Nanobody substitutions against a Jeotgalicoccus DUF771 domain-containing protein

Target, the DUF771 domain-containing protein: MSGDLSLSLHAERMFVIMSSRGDLMKQFLEVKIEVPDTHVIITKEVYEQLQSQDFTGQYYYMKDLIRLTGRSRTWLNQNFLNQPDILKRIEPFTMFPKGKGSDWIFKATGLREYLENEFLEVLKSS

Starting nanobody, numbered sequentially along the chain: DVQLQESGGGLVQAGGSLRLSCAASGSVSRFNMMGWWRQAPGKEREFVARIIGGSITDLADSVKGRFTISIDSAENTLALQMNRLKPEDTAVYYCFAYRGDFYWGQGTQVTVSS

The predicted pose of the binder on its target:
């Protein structure tokens, strides 16, 4: 797939645009250039939004912990979320349920880092 | 700063009941969770039951249907009602409370004779 735009001009028409200030040394050329079908044009703002995909400000719940670990709610309550050392370790990014109808809440950045780096040790010791 | 004191342990025949209580210095409502662990001779400490936010309960499979955990607001205590006791329930029972750190009671002996 070619991305060489300098060699391919859509020949519908060419324009020469003079500056409104009468500067004859300034000329503009309007051309139509085909974007290869393997490429897209996006604004710099959209590009920067895509690059900022971190989990800052996002929260996870028990259903997300089940999904991310592949473990049942029962297993997590009995082997993970009831262990004193684990609870102290996760407390900085964890909010405990506060009453009836309340759920566990985890700050996503903290939980994902913990699961990537430390959760295997939980699996080995259970 | 946090002081927990268990009571209600003792000797009981199999099939019997006991009610453990855990008194805390200050209000029991200040803790994120409270509960009970137990340790039988020669064994590692094992989870029994907990109450989270004063209302959400979780019990070990080995005691479900026989034990009930609750907060007694009038007495400002955590309670563990233990019914249909078995010899394998014999252990020292420890109250715990959590708020930023774990606090433990001294333990109360429960002995279930066959």
């Amino acid at each position: 797939m070619s991305g060489d735009l300098s060699l391919s001009l859509h020949a519908e028409r060419m324009f020469v645009i003079m500056s409104s200030r009468g500067d004859l040394m300034k000329q503009f050329l309007e051309v139509k250039i085909e974007v290869p079908d393997t490429h897209v044009i996006i604004t710099k703002e959209v590009y920067e939004q895509l690059q900022s995909q971190d989990f800052t400000g996002q929260y996870y719940y028990m259903k997300d912990l089940i999904r991310l670990t592949g473990r049942s709610r029962t297993w997590l309550n009995q082997n993970f979320l009831n262990q004193p050392d684990i609870l102290k370790r996760i407390e900085p990014f964890t909010m405990f349920p506060k009453g009836k109808g309340s759920d566990w809440i985890f700050k996503a950045t903290g939980l994902r880092e913990y699961l990537e780096n430390e959760f295997l040790e939980v699996l080995k010791s259970s | 700063d946090v002081q927990l004191q268990e009571s209600g342990g003792g000797l009981v025949q199999a099939g019997g009941s006991l009610r453990l209580s855990c008194a805390a210095s200050g209000s029991v409502s200040r803790f994120n969770m409270m509960g009970w662990w137990r340790q039988a001779p020669g064994k590692e400490r094992e989870f029994v039951a907990r109450i989270i936010g004063g209302s959400i309960t979780d019990l070990a499979d080995s005691v479900k249907g026989r034990f009930t955990i609750s907060i007694d607001s009038a007495e400002n205590t955590l309670a563990l009602q233990m019914n249909r006791l078995k010899p394998e329930d014999t252990a020292v029972y420890y109250c715990f409370a959590y708020r930023g750190d774990f606090y433990w009671g001294q333990g109360t002996q429960v002995t279930v004779s066959s």

All structures here, and every gain, loss or tie in binding, are computed rather than measured.

Candidate 1. Arg50→Met is made in CDR2 of the starting nanobody, our first reference. The arginine hydrogen-bonds to target Asn77 and the Leu81 backbone, and rests against Asn82. Our model estimates that the substitution diminishes binding. The candidate cannot be placed reliably on the target. Methionine is long and flexible but has no hydrogen-bond donors in its side chain, which probably explains the loss.

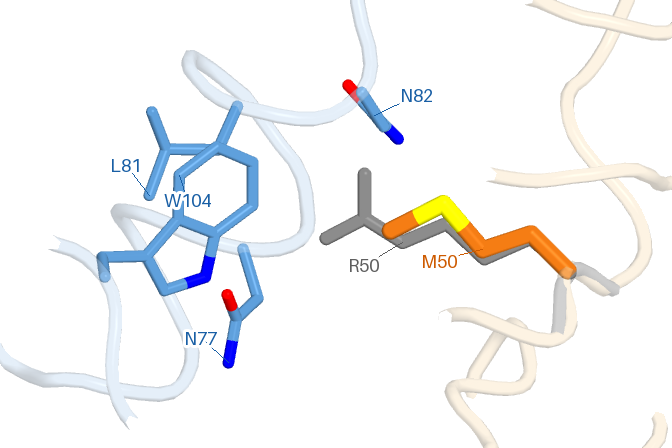
Arg50→Met laid onto the reference pose near target Asn77, Leu81 and Asn82, with the old side chain gray, the new one orange and target residues blue. These views use one predicted model apiece and draw its polar contacts as dashes; the discussion ignores those that don't recur across predictions.

Candidate 2. Ser55→Phe replaces a CDR2 serine that hydrogen-bonds to the backbone of target Lys100. Carrying it, the binder is predicted to be essentially unchanged in binding. The ring lies against target Gly99 and Lys100, while binder Ile56 loses touch with Gly99. The new packing may simply offset what is given up.

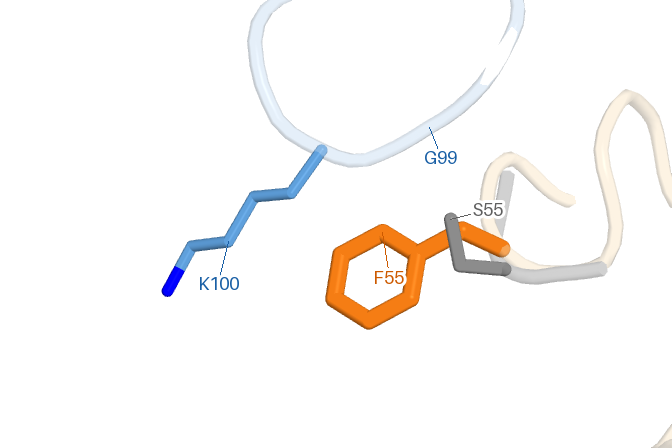
Ser55→Phe with target Gly99 and Lys100.

Candidate 3. Asn32→Asp alters a CDR1 residue that leans on target Phe96. Introduced into the reference, it produces no net change in computed binding. Aspartate keeps the Phe96 contact, suggesting that its similar shape is enough here and the added charge is tolerated.

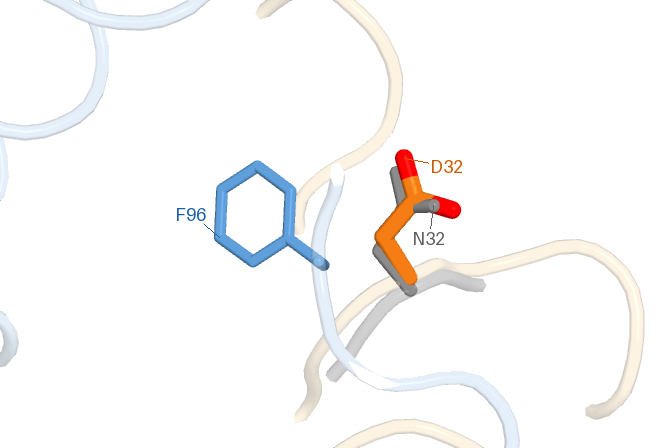
Asn32→Asp with target Phe96.

Candidate 4. Asp58→Glu lengthens a CDR2 side chain that only grazes target Asn77. Edited this way, the binder is expected to bind less strongly. No dependable pose emerges. The charge is conserved, so the extra methylene may be hard to accommodate, though so faint an original contact explains little.

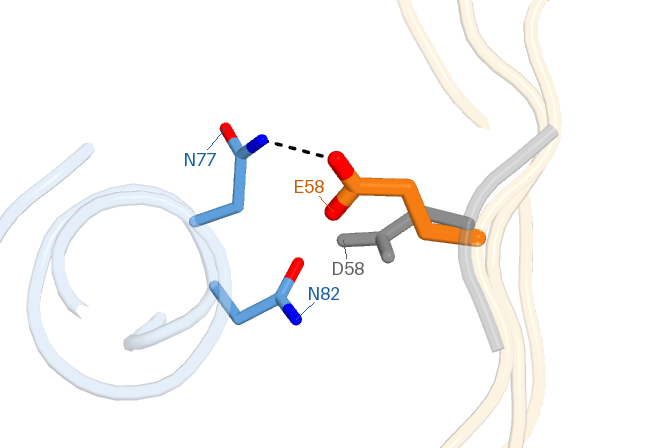
Asp58→Glu with target Asn77 and Asn82.

Candidate 5. Phe102→Ile changes a CDR3 ring that sits against target Pro84 and Leu87, both helical residues. With the reference as baseline, predicted affinity stays about level. Isoleucine keeps Pro84 but not Leu87, and binder Tyr98 picks up a contact with target Lys88. A smaller hydrophobic side chain seems sufficient.

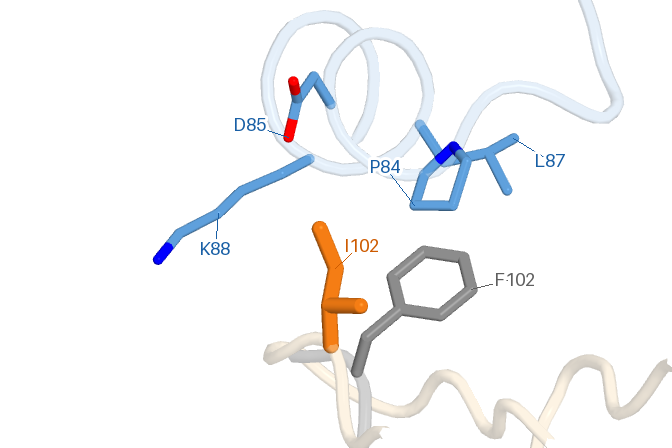
Phe102→Ile with target Pro84, Leu87 and Lys88.

Candidate 6. Ile56→Ser is in CDR2, where isoleucine lies against Pro97 and Gly99 of a target loop. The model estimates that this weakens binding. The candidate's position on the target is uncertain. Small, polar serine probably cannot replace the nonpolar surface that isoleucine offers the proline ring.

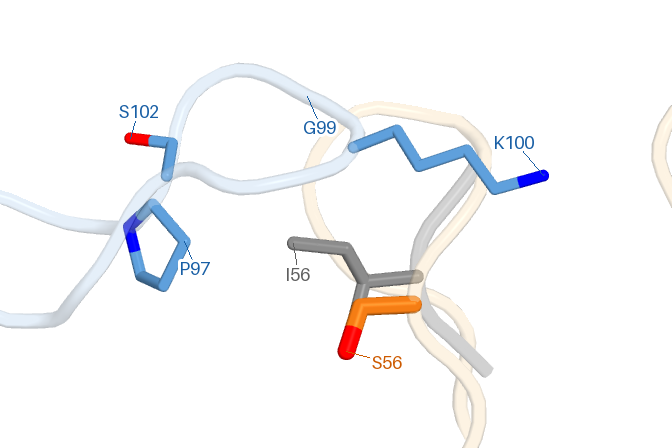
Ile56→Ser with target Pro97, Gly99, Lys100 and Ser102.

Candidate 7. Gly100→Tyr puts a side chain on a CDR3 residue that has no consistent target contact. Carrying it, the binder is predicted to be impaired relative to the reference. The model settles on no trustworthy pose. Lost contacts do not account for this; the loop may need glycine's backbone freedom or lack room for a ring.

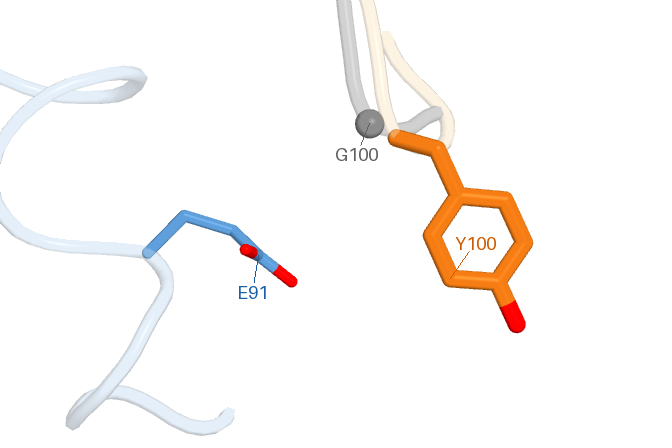
Gly100→Tyr with target Glu91.

Candidate 8. Asp101→Gln neutralizes the CDR3 residue that forms a salt bridge with target Lys88. In the reference, this produces no net change in modelled binding. Glutamine finds no lasting partner. Elsewhere, binder Asp58 and Tyr98 gain hydrogen bonds to target Asn77 and Glu91 respectively, and binder Phe47 meets target Gln78. Binder Trp37 loses target Pro84, and binder Arg50 loses its packing against Asn82. The salt bridge appears dispensable, perhaps because these shifts compensate.

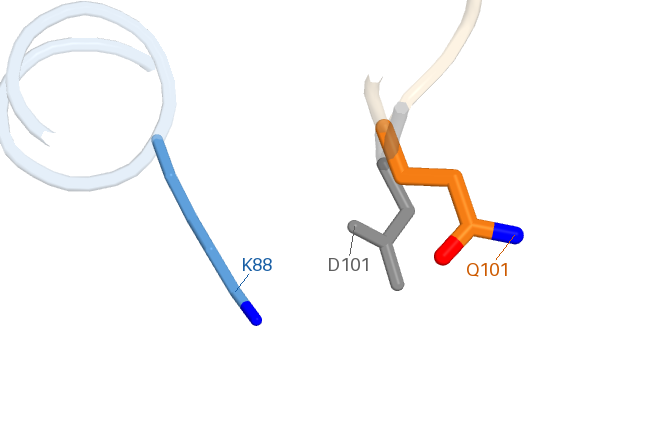
Asp101→Gln with target Lys88.

Candidate 9. Ile56→His again replaces the CDR2 isoleucine that touches target Pro97 and Gly99. With this substitution, the binder is expected to hold the target less strongly. Its pose is again unresolved. Since both a small polar residue and a larger polar ring fare worse, the site probably wants isoleucine's nonpolar, branched shape rather than bulk alone.

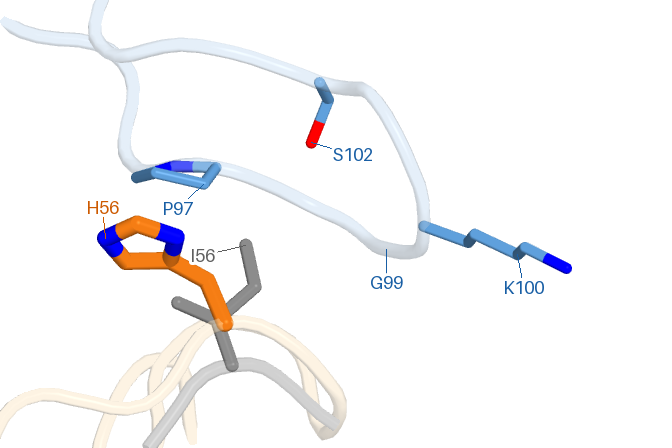
Ile56→His with target Pro97, Gly99, Lys100 and Ser102.

Candidate 10. Tyr98→Phe removes the hydroxyl from a CDR3 ring that rests against target Glu91 and Phe96. Against the reference, the substitution raises predicted affinity. The ring retains both contacts and also reaches target Leu87 and Lys88. Binder Asn32 and the binder Gly100 backbone each gain a hydrogen bond to Glu91. Without a hydroxyl to accommodate, the ring probably settles more closely against the helix. This candidate becomes the reference.

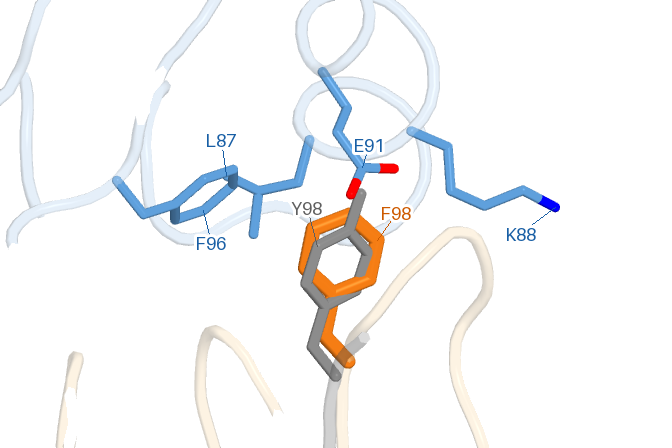
Tyr98→Phe with target Leu87, Lys88, Glu91 and Phe96.

Candidate 11. Met33→Gln changes a CDR1 methionine that now nestles among target Leu87, Phe96 and Trp104. Our model estimates that it reduces binding. The nanobody adopts a different pose, in which glutamine hydrogen-bonds to the backbone of target Pro97. The two side chains are similar in length, so the likely problem is a polar amide facing a hydrophobic cluster.

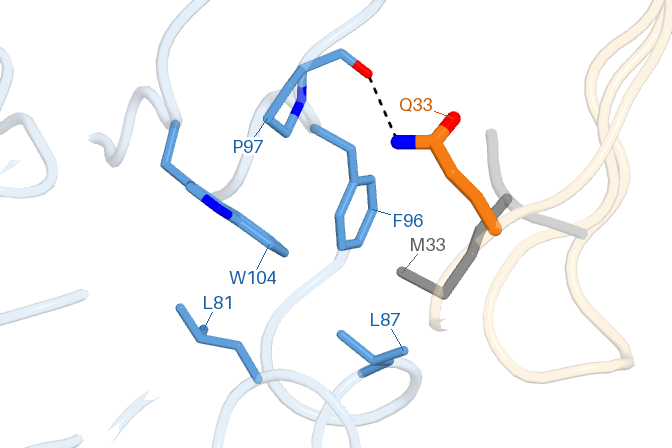
Met33→Gln with target Leu87, Phe96, Pro97 and Trp104.

Candidate 12. Phe102→Leu replaces the CDR3 ring, which in this reference touches target Pro84, Leu87 and Lys88. Carrying it, the binder shows about the same computed binding. Leucine keeps Pro84 and Lys88, while the hydrogen bonds from binder Asn32 and Gly100 to target Glu91 disappear. As with isoleucine, nonpolar contact with Pro84 seems enough. The tie also suggests that those hydrogen bonds alone do not explain the benefit of Phe98.

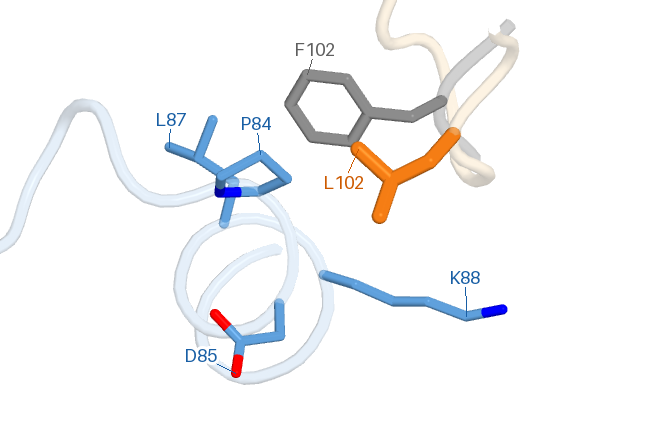
Phe102→Leu with target Pro84, Leu87 and Lys88.

Candidate 13. Asn32→His alters the CDR1 asparagine, which now hydrogen-bonds to target Glu91 as well as touching Phe96. Introduced into the reference, it produces a predicted gain in binding. Histidine preserves both interactions and also lies against Glu91. Its imidazole probably suits the spot by pairing a hydrogen-bond donor for the carboxylate with a flat surface for packing. This candidate, with His32 and Phe98, becomes the reference.

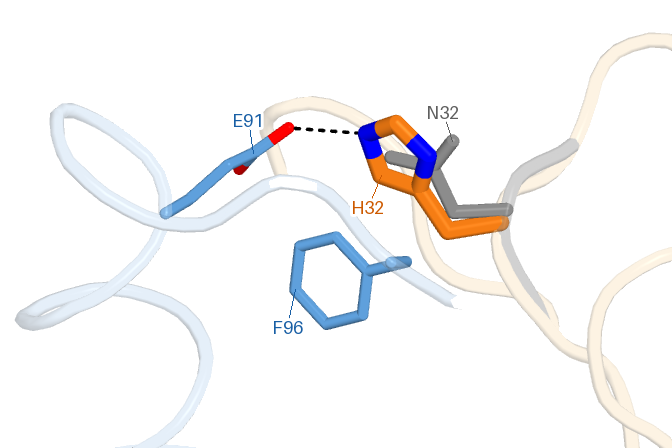
Asn32→His with target Glu91 and Phe96.

Candidate 14. His32→Thr shortens the CDR1 side chain that bonds to target Glu91 and contacts both Glu91 and Phe96. So edited, the binder is expected to bind less strongly. The pose changes, with threonine hydrogen-bonding to the target Leu81 backbone and touching target Leu87 and Trp104. It may be too short to span Glu91 and Phe96 as histidine does.

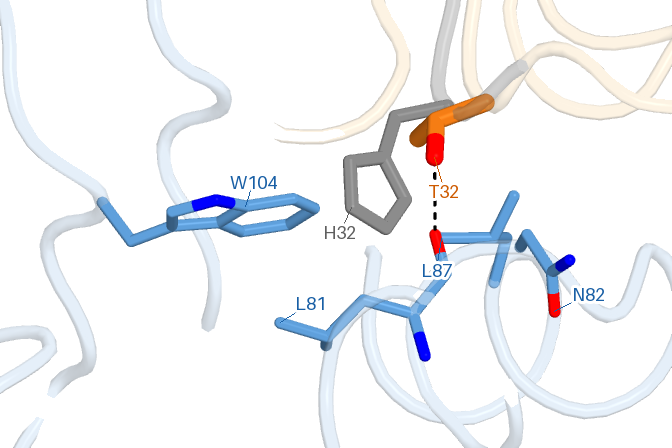
His32→Thr with target Leu81, Asn82, Leu87 and Trp104, the old binder laid onto the new pose.

Candidate 15. Thr57→Pro changes a CDR2 residue with no persistent target contact. With the reference as baseline, it raises computed affinity. Proline makes no regular contact either, so the interface does not explain the gain. One possibility is that its restricted backbone steadies the loop carrying binder Ile56. Pro57 joins His32 and Phe98 in the new reference.

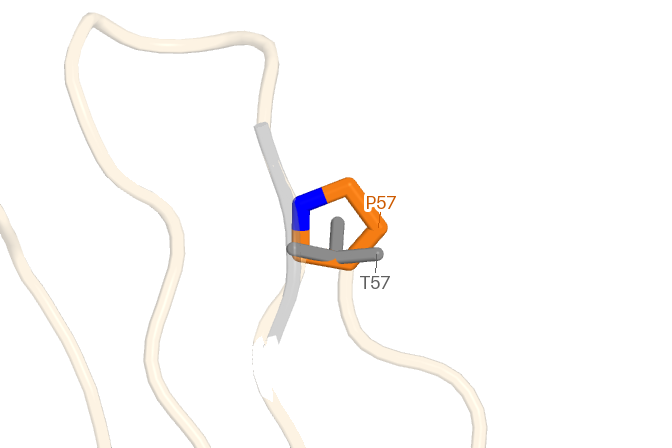
Thr57→Pro, with no target residue close enough to be drawn.

Candidate 16. Arg50→Val replaces the CDR2 arginine, which in this reference hydrogen-bonds to the target Leu81 backbone and lies along Asn82. The model estimates that binding falls sharply. Valine has no stable target contact, and a new contact between binder Met33 and target Trp104 does not make up for that. Valine apparently lacks both the reach and the donor groups needed here.

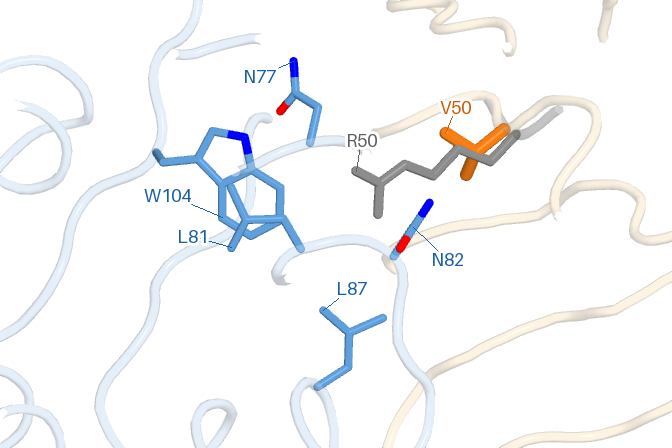
Arg50→Val with target Asn77, Leu81, Asn82 and Trp104.

Candidate 17. Ser55→Tyr enlarges a CDR2 serine that now only brushes target Gly99 and Lys100. Carrying it, the binder is predicted to bind about as well as the reference. Tyrosine lies against both residues, as phenylalanine did. This edge of the interface seems to accept a ring without rewarding the extra contact.

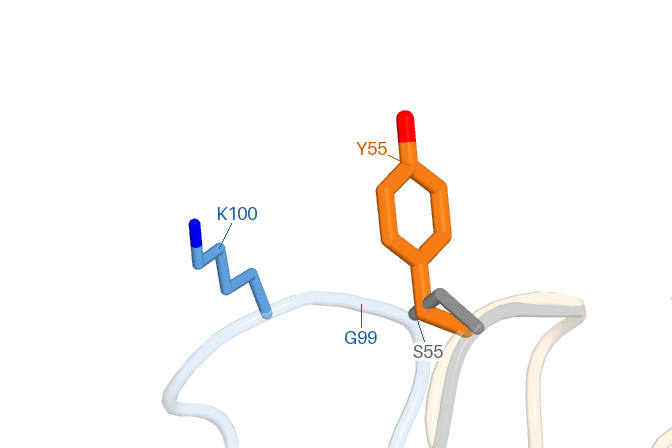
Ser55→Tyr with target Gly99 and Lys100.

Candidate 18. Arg50→Glu reverses the charge of the CDR2 residue that bonds to the target Leu81 backbone and touches Asn82. In the reference, it produces a large predicted loss in binding. Glutamate still touches Asn82 but forms no bond to Leu81. Binder Met33 and Ile52 gain contacts with target Trp104, and binder Ser55 with target Gly99. Like methionine and valine, glutamate has no side-chain donor for a backbone carbonyl, which is the likely common defect.

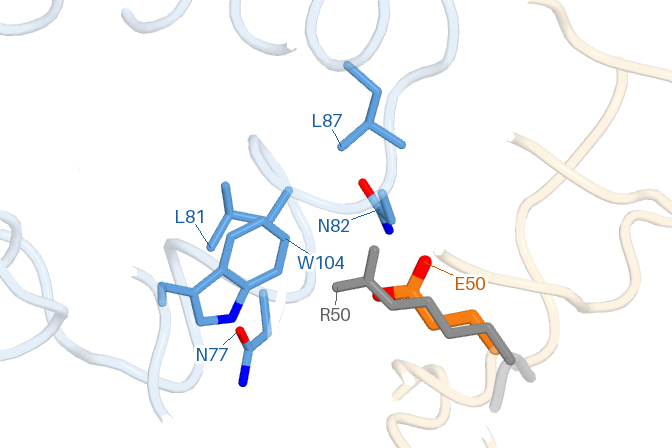
Arg50→Glu with target Asn77, Leu81, Asn82 and Trp104.

Candidate 19. Changing His32→Phe exchanges rings in CDR1, where histidine hydrogen-bonds to target Glu91 and rests on Phe96. The edited binder is expected to bind less strongly. Phenylalanine touches both residues but cannot form the hydrogen bond. Histidine's advantage therefore seems to come from combining a ring with a polar donor.

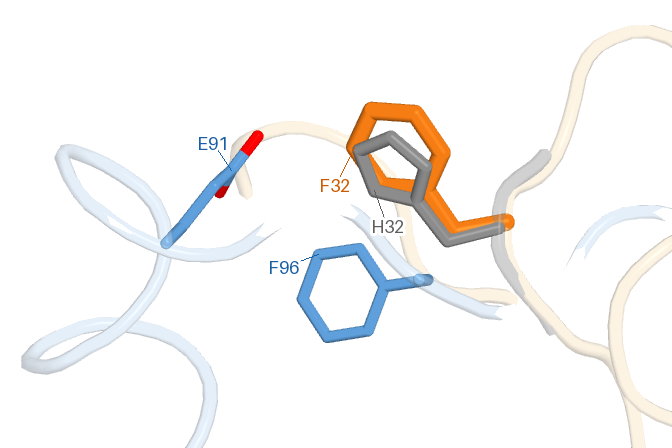
His32→Phe with target Glu91 and Phe96.

The best design overall is candidate 15, which carries Asn32→His, Thr57→Pro and Tyr98→Phe. It has a confidently modelled interface and is predicted to bind far better than the starting nanobody.

Final sequence: DVQLQESGGGLVQAGGSLRLSCAASGSVSRFHMMGWWRQAPGKEREFVARIIGGSIPDLADSVKGRFTISIDSAENTLALQMNRLKPEDTAVYYCFAFRGDFYWGQGTQVTVSS

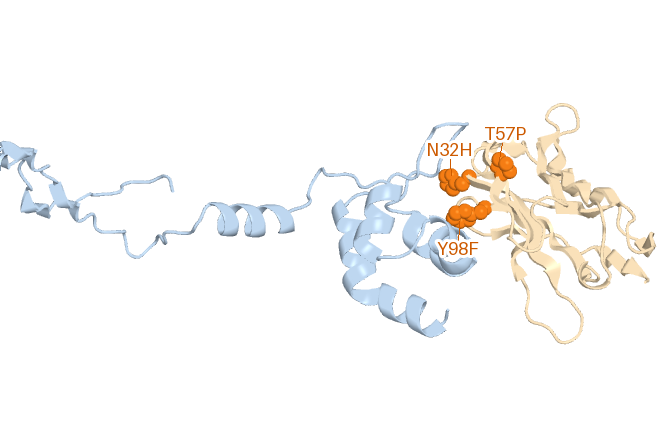
The final complex, with the target pale blue, the binder pale orange and the side chains that differ from the start as orange spheres.

For this target, the predictions favor nonpolar side chains against Leu87 and Phe96, supplied by binder Met33 and Phe98, with a polar ring at binder position 32 that can hydrogen-bond to target Glu91. They strongly favor arginine at binder position 50, a long donor that reaches the target Leu81 backbone. In the rest of CDR2 they favor Ile56 against the target's Pro97–Gly99 loop, followed by proline at 57.

Binder position 102 accepts phenylalanine, leucine or isoleucine against target Pro84. Position 55 tolerates aromatic rings, and the salt bridge from binder Asp101 to target Lys88 appears optional. Binder Trp37, Phe47, Ile52, Asp61 and Trp104 also touch the target, but their preferences are untested.

In the binder, the predictions argue against replacing Arg50, placing polar residues at 33 or 56, using threonine or phenylalanine at 32, restoring the hydroxyl at 98, lengthening Asp58 or putting a bulky ring in place of Gly100.